# Fitting a nanobody to the helical face of a histidine kinase

The surface this nanobody covered on its target, a histidine kinase, was mostly helical. It was formed mainly by one stretch near the start of the chain and another much further along, and it mixed hydrophobic side chains with polar and charged ones.

Target sequence: MSAETLAAHIRSLDAGELRSVVHYDGDDYDVVFKSNRVDEEFTDAEYEEVAKHLVLKGLDDGFEQPEFARFGHLDATVRWFHGVVAVQVPLDDWSGVIVSFDRDSITDTSALVEEILAFLEDGFHDGAESDGTAEEVAEEFAAEFEDSQ

Starting nanobody: EVQLVESGGGVVQPGGSLRLSCAASGFTVSSNFMYWYRQAAGIERELIASILPSGHITYVKSVKGRFTISRDNSENTMYLQMNSLRAEDTGLYYCAKLIDVDPKVKYYNEDDFHYWGQGTLVTVSS

All structures and outcomes here were computed rather than measured, and real binding may differ. Residues are numbered sequentially along each chain, not by an antibody scheme. Each design added one substitution to the best design so far.

## CDR3 and CDR2 against the helices

L98F, in the nanobody's CDR3, scored below the starting design. The leucine had rested against the target's A8, whereas the phenylalanine variant could not be placed on the target with confidence. A rigid ring may be too bulky so close to the helix, although there were no reliable new contacts to confirm this. Leucine stayed.

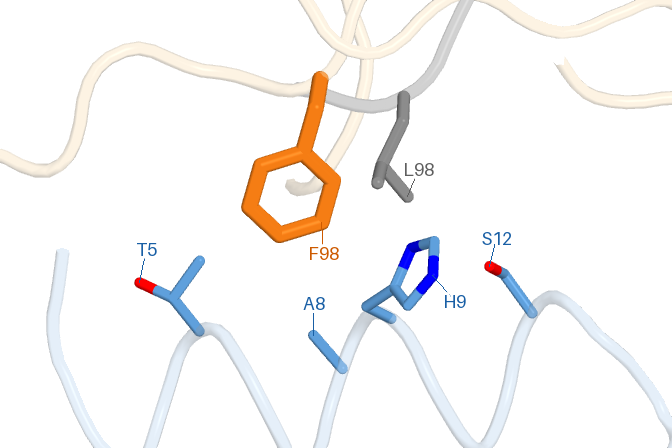
L98F beside target residues T5, A8, H9 and S12, with the old side chain in gray, the new one in orange and the target's residues in blue. Here and below, any dashes link polar atoms that lie close in one sampled model; a bond that most other predictions lack is treated as absent in the text.

The predicted effect of T58K, in CDR2, was negative. The threonine had lain against the target's E115 and formed a hydrogen bond with it. Lysine might seem a natural partner for that glutamate, but the variant had no dependable binding position and was dropped. Perhaps a long, charged side chain suited the surroundings poorly, even with an opposite charge nearby.

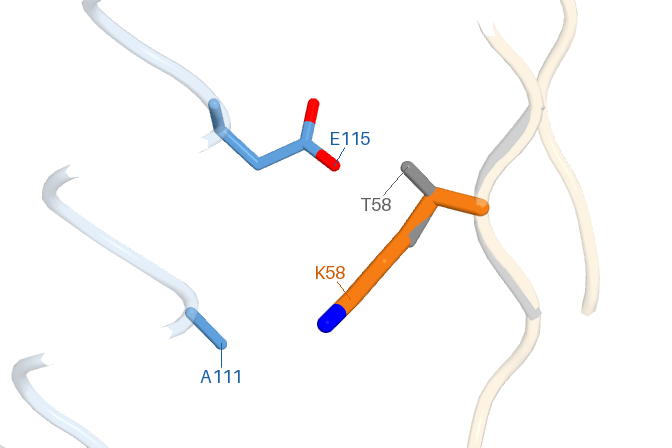
T58K, with the variant laid onto the earlier design's pose, near target residues A111 and E115.

E110V, in CDR3, scored above the starting design and became the best design so far. The glutamate had sat close to the target's D14, putting like charges together. Valine only grazed the target's R11 and S12, so the benefit probably came more from removing repulsion than from new packing at this position. Elsewhere, the nanobody's L52 came to rest on the target's H9, and its K106 formed a salt bridge with the target's D39.

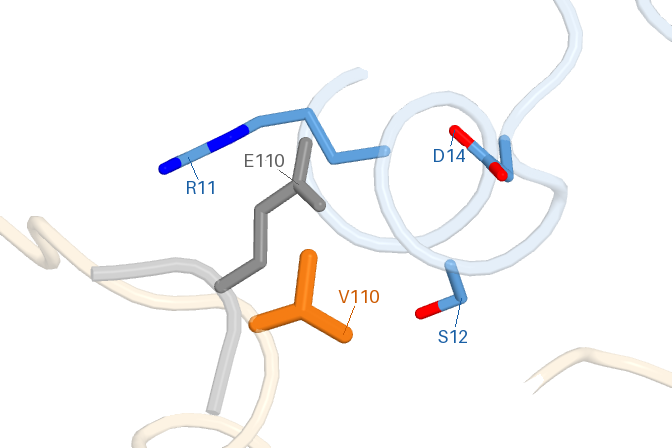
E110V with target residues R11, S12 and D14.

At the same position, V110L was predicted to be harmless, scoring about level with the best design so far. Like valine, leucine made only glancing contact with the target's R11 and S12. This fits the idea that losing the negative charge mattered more than the size of the replacement. Valine was retained.

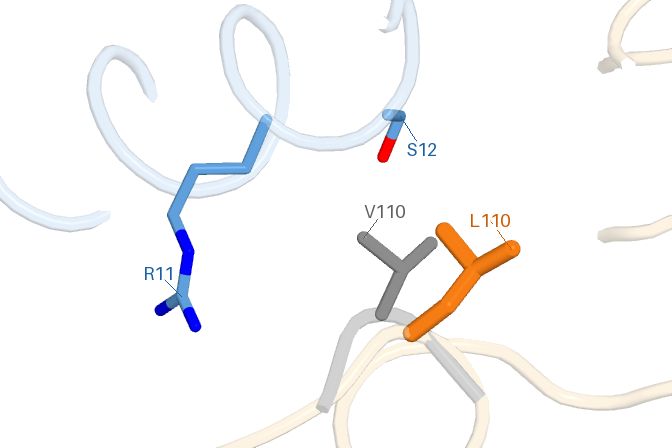
V110L next to target residues R11 and S12.

## CDR1 and CDR2 where the helices meet

F33Y, in CDR1, had a neutral predicted effect and was not carried forward. The phenylalanine had touched the target's M1, H9 and F119, spanning both helical stretches. Tyrosine kept M1 and F119 but lost H9, and the nanobody's L52 also slipped away from that histidine. Either aromatic ring seemed adequate here, with no evident benefit from the hydroxyl.

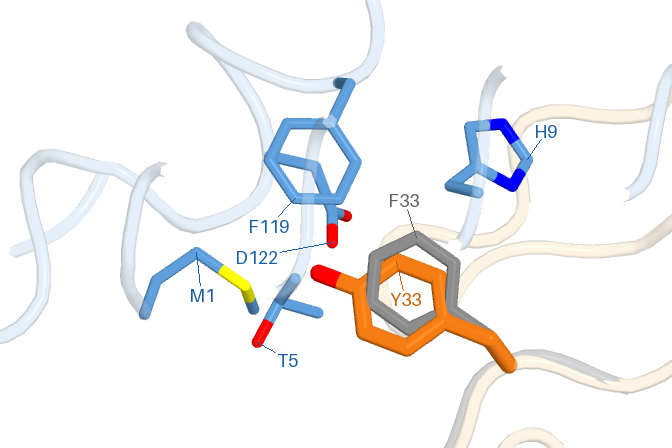
F33Y among target residues M1, T5, H9, F119 and D122.

T58F, in CDR2, was predicted to be helpful and joined V110 in the best design so far. Phenylalanine gave up the threonine's hydrogen bond to the target's E115, but still lay against that residue and also reached the target's L13. The contact between the nanobody's L52 and the target's H9 was lost. Covering a hydrophobic leucine plausibly outweighed both losses, and a preference for nonpolar bulk would also explain why lysine fared poorly here.

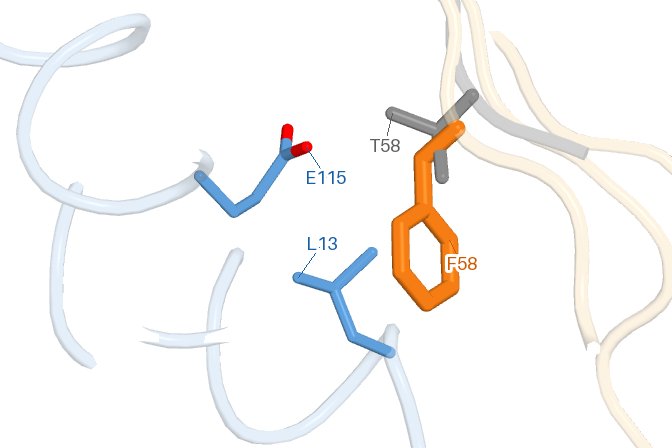
T58F with target residues L13 and E115.

## CDR3 around the target's R11

Y107R, in CDR3, scored far below the best design so far. The tyrosine's backbone had formed a hydrogen bond with the target's R11, which the new arginine only brushed. The nanobody's Y108 took up a backbone bond to R11 instead, and the salt bridge from its K106 to the target's D39 disappeared. A new salt bridge, between the nanobody's K61 and the target's D108, did not compensate.

A side chain can matter even when the contact runs through the backbone. The tyrosine may have held the loop in shape, and a positive charge near the target's R11 may have added repulsion. Tyrosine stayed.

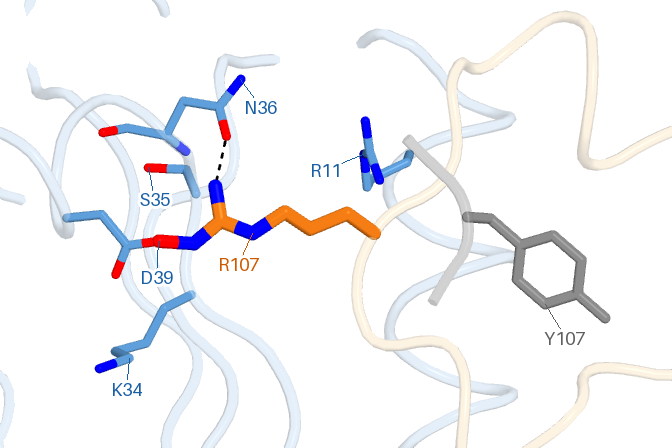
Y107R with target residues R11, K34, S35, N36 and D39.

One residue along, Y108V scored about the same as the best design so far. This tyrosine had scarcely touched the target's R11, while valine made a backbone hydrogen bond to it. The ring appeared dispensable, but the added bond brought no clear advantage, and the substitution was not kept.

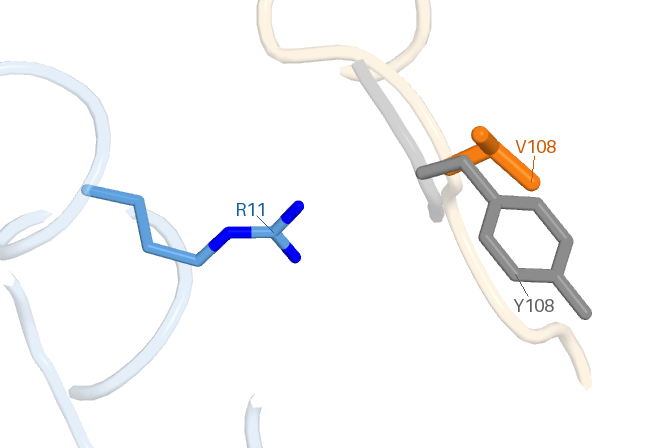
Y108V beside target residue R11.

For F113L, also in CDR3, the predicted effect was positive, and the variant became the best design so far. Leucine sat against the target's A8 and R11 just as phenylalanine had, so its own contacts do not explain the result. The nanobody's V110, however, now packed against R11. One reading is that a smaller side chain at 113 let the loop settle closer to the helix.

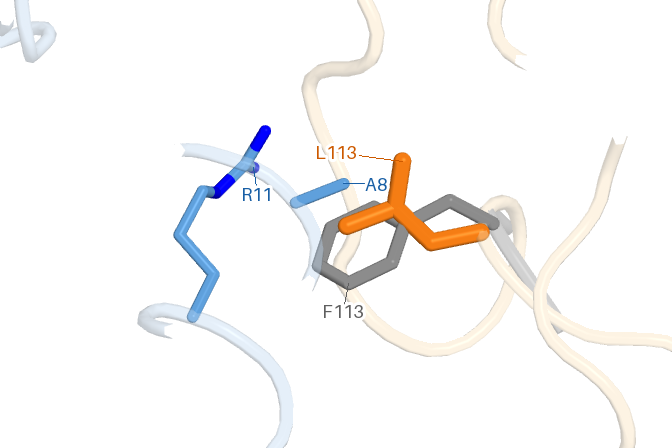
F113L, with the old binder laid onto the new pose, near target residues A8 and R11.

## The CDR1 edge and the CDR3 loop

S30R, in CDR1, was predicted to be harmless. Neither serine nor the much longer arginine held a consistent contact with the target, so the added charge apparently had no lasting partner. Serine remained.

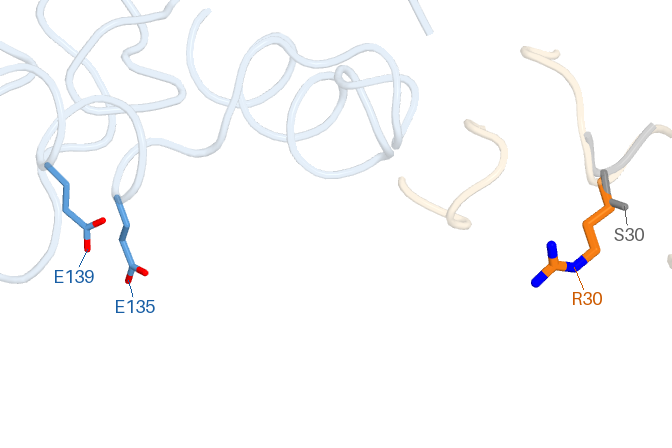
S30R with target residues E135 and E139.

Y107E, in CDR3, was predicted to be harmful and was set aside. Glutamate lost the tyrosine's backbone hydrogen bond to the target's R11 and made no stable contact of its own. As with arginine, the nanobody's Y108 bonded to R11 instead, and its K106 lost the salt bridge to the target's D39. The nanobody's V110 also stopped packing against R11.

Since opposite charges at 107 produced similar disruptions, charge sign alone is an unlikely explanation. More probably, the tyrosine supported the loop shape on which neighbouring contacts depended.

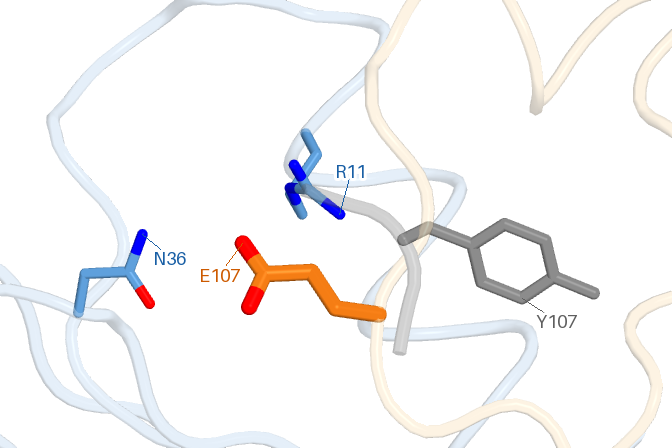
Y107E near target residues R11 and N36.

Back in CDR1, S31D scored level with the best design so far and was not adopted. Serine had no persistent contact with the target, and aspartate gained none, which suggests that this position lay outside the working interface.

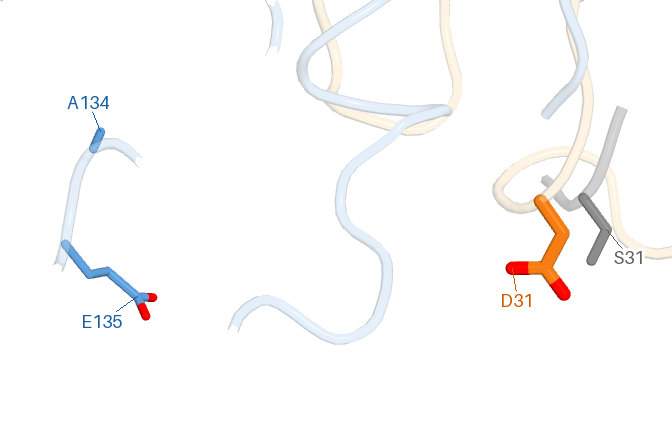
S31D with target residues A134 and E135.

The predicted effect of L98M, in CDR3, was neutral. Methionine preserved the leucine's contact with the target's A8 and extended to H9, without a clear gain. Set beside the phenylalanine result, this suggests that the site accepted a nonaromatic hydrophobic chain more readily than a rigid ring. Leucine was kept.

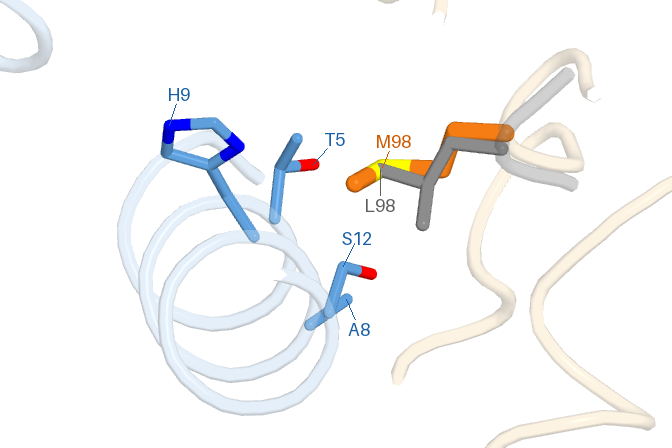
L98M among target residues T5, A8, H9 and S12.

## CDR2 and CDR1 near the target's acidic residues

H56L, in CDR2, had a strongly negative predicted effect. The histidine had formed a hydrogen bond with the target's E115 while leaning on A118. Leucine kept the A118 contact but could not make the bond. With phenylalanine now at the nanobody's position 58, H56 may have been an especially important polar partner for a partly covered glutamate. Histidine stayed.

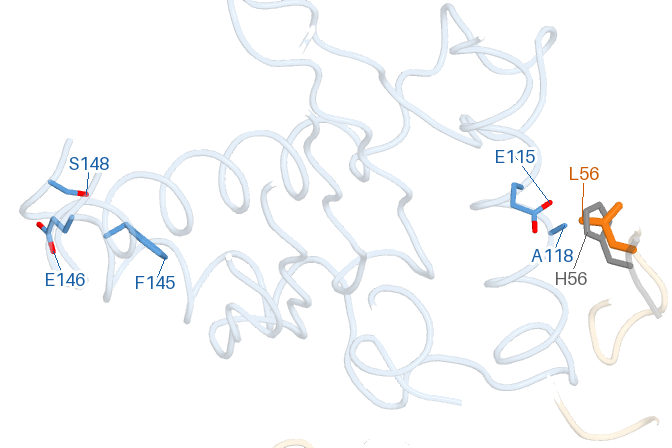
H56L with target residues E115, A118, F145, E146 and S148.

S30G, in CDR1, scored about the same as the best design so far and was not carried forward. Glycine, like serine and arginine, made no sustained contact with the target. The position appeared indifferent to both lengthening and removing its side chain.

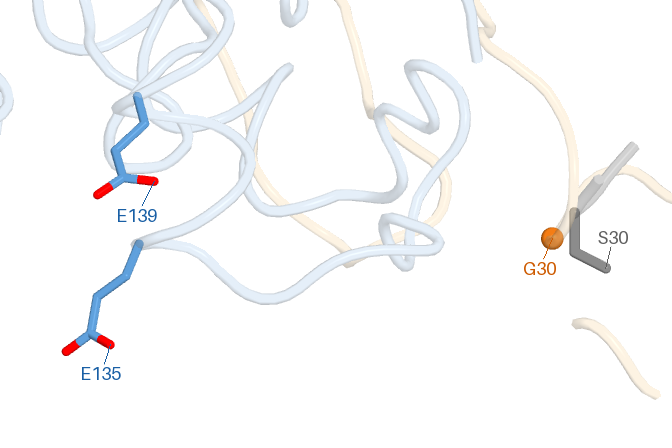
S30G with target residues E135 and E139.

## The whole interface

The best design overall combined T58F, E110V and F113L. It scored far above the starting nanobody, although its interface was predicted with only moderate confidence.

Final nanobody: EVQLVESGGGVVQPGGSLRLSCAASGFTVSSNFMYWYRQAAGIERELIASILPSGHIFYVKSVKGRFTISRDNSENTMYLQMNSLRAEDTGLYYCAKLIDVDPKVKYYNVDDLHYWGQGTLVTVSS

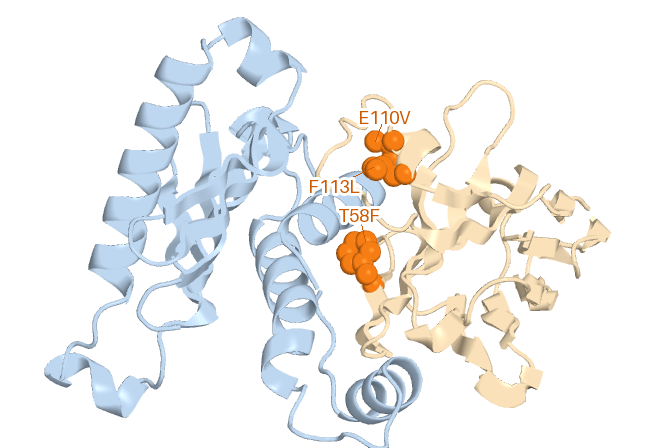
The final complex, with the target in pale blue, the nanobody in pale orange and the side chains that differ from the start as orange spheres.

Along the target's early helix, the predictions favored hydrophobic packing interspersed with hydrogen bonds. The nanobody's Y35 bonded to the target's H9, its H114 to S12, and its Y37 to the backbone of S12. Its L47 covered the target's L13, and its V101 and P103 lay against E4. These nanobody positions were never varied, so their importance is inferred from contacts alone. Among the tested positions, the predictions favored leucine or methionine at 98, leucine at 113 and an uncharged aliphatic residue at 110. Tyrosine was preferred at 107, where it seemed to support the salt bridge from the nanobody's K106 to the target's D39.

Where the helices met, the predictions favored phenylalanine at nanobody position 58 and accepted either phenylalanine or tyrosine at 33. At 56 they favored histidine, which could form a hydrogen bond with the target's E115. Nanobody positions 30, 31 and 108 tolerated the substitutions tried.

The predictions argued against a negative charge at nanobody position 110, close to the target's D14, and against lysine at 58, phenylalanine at 98 or 113, either charge in place of Y107, and a purely hydrophobic replacement for H56.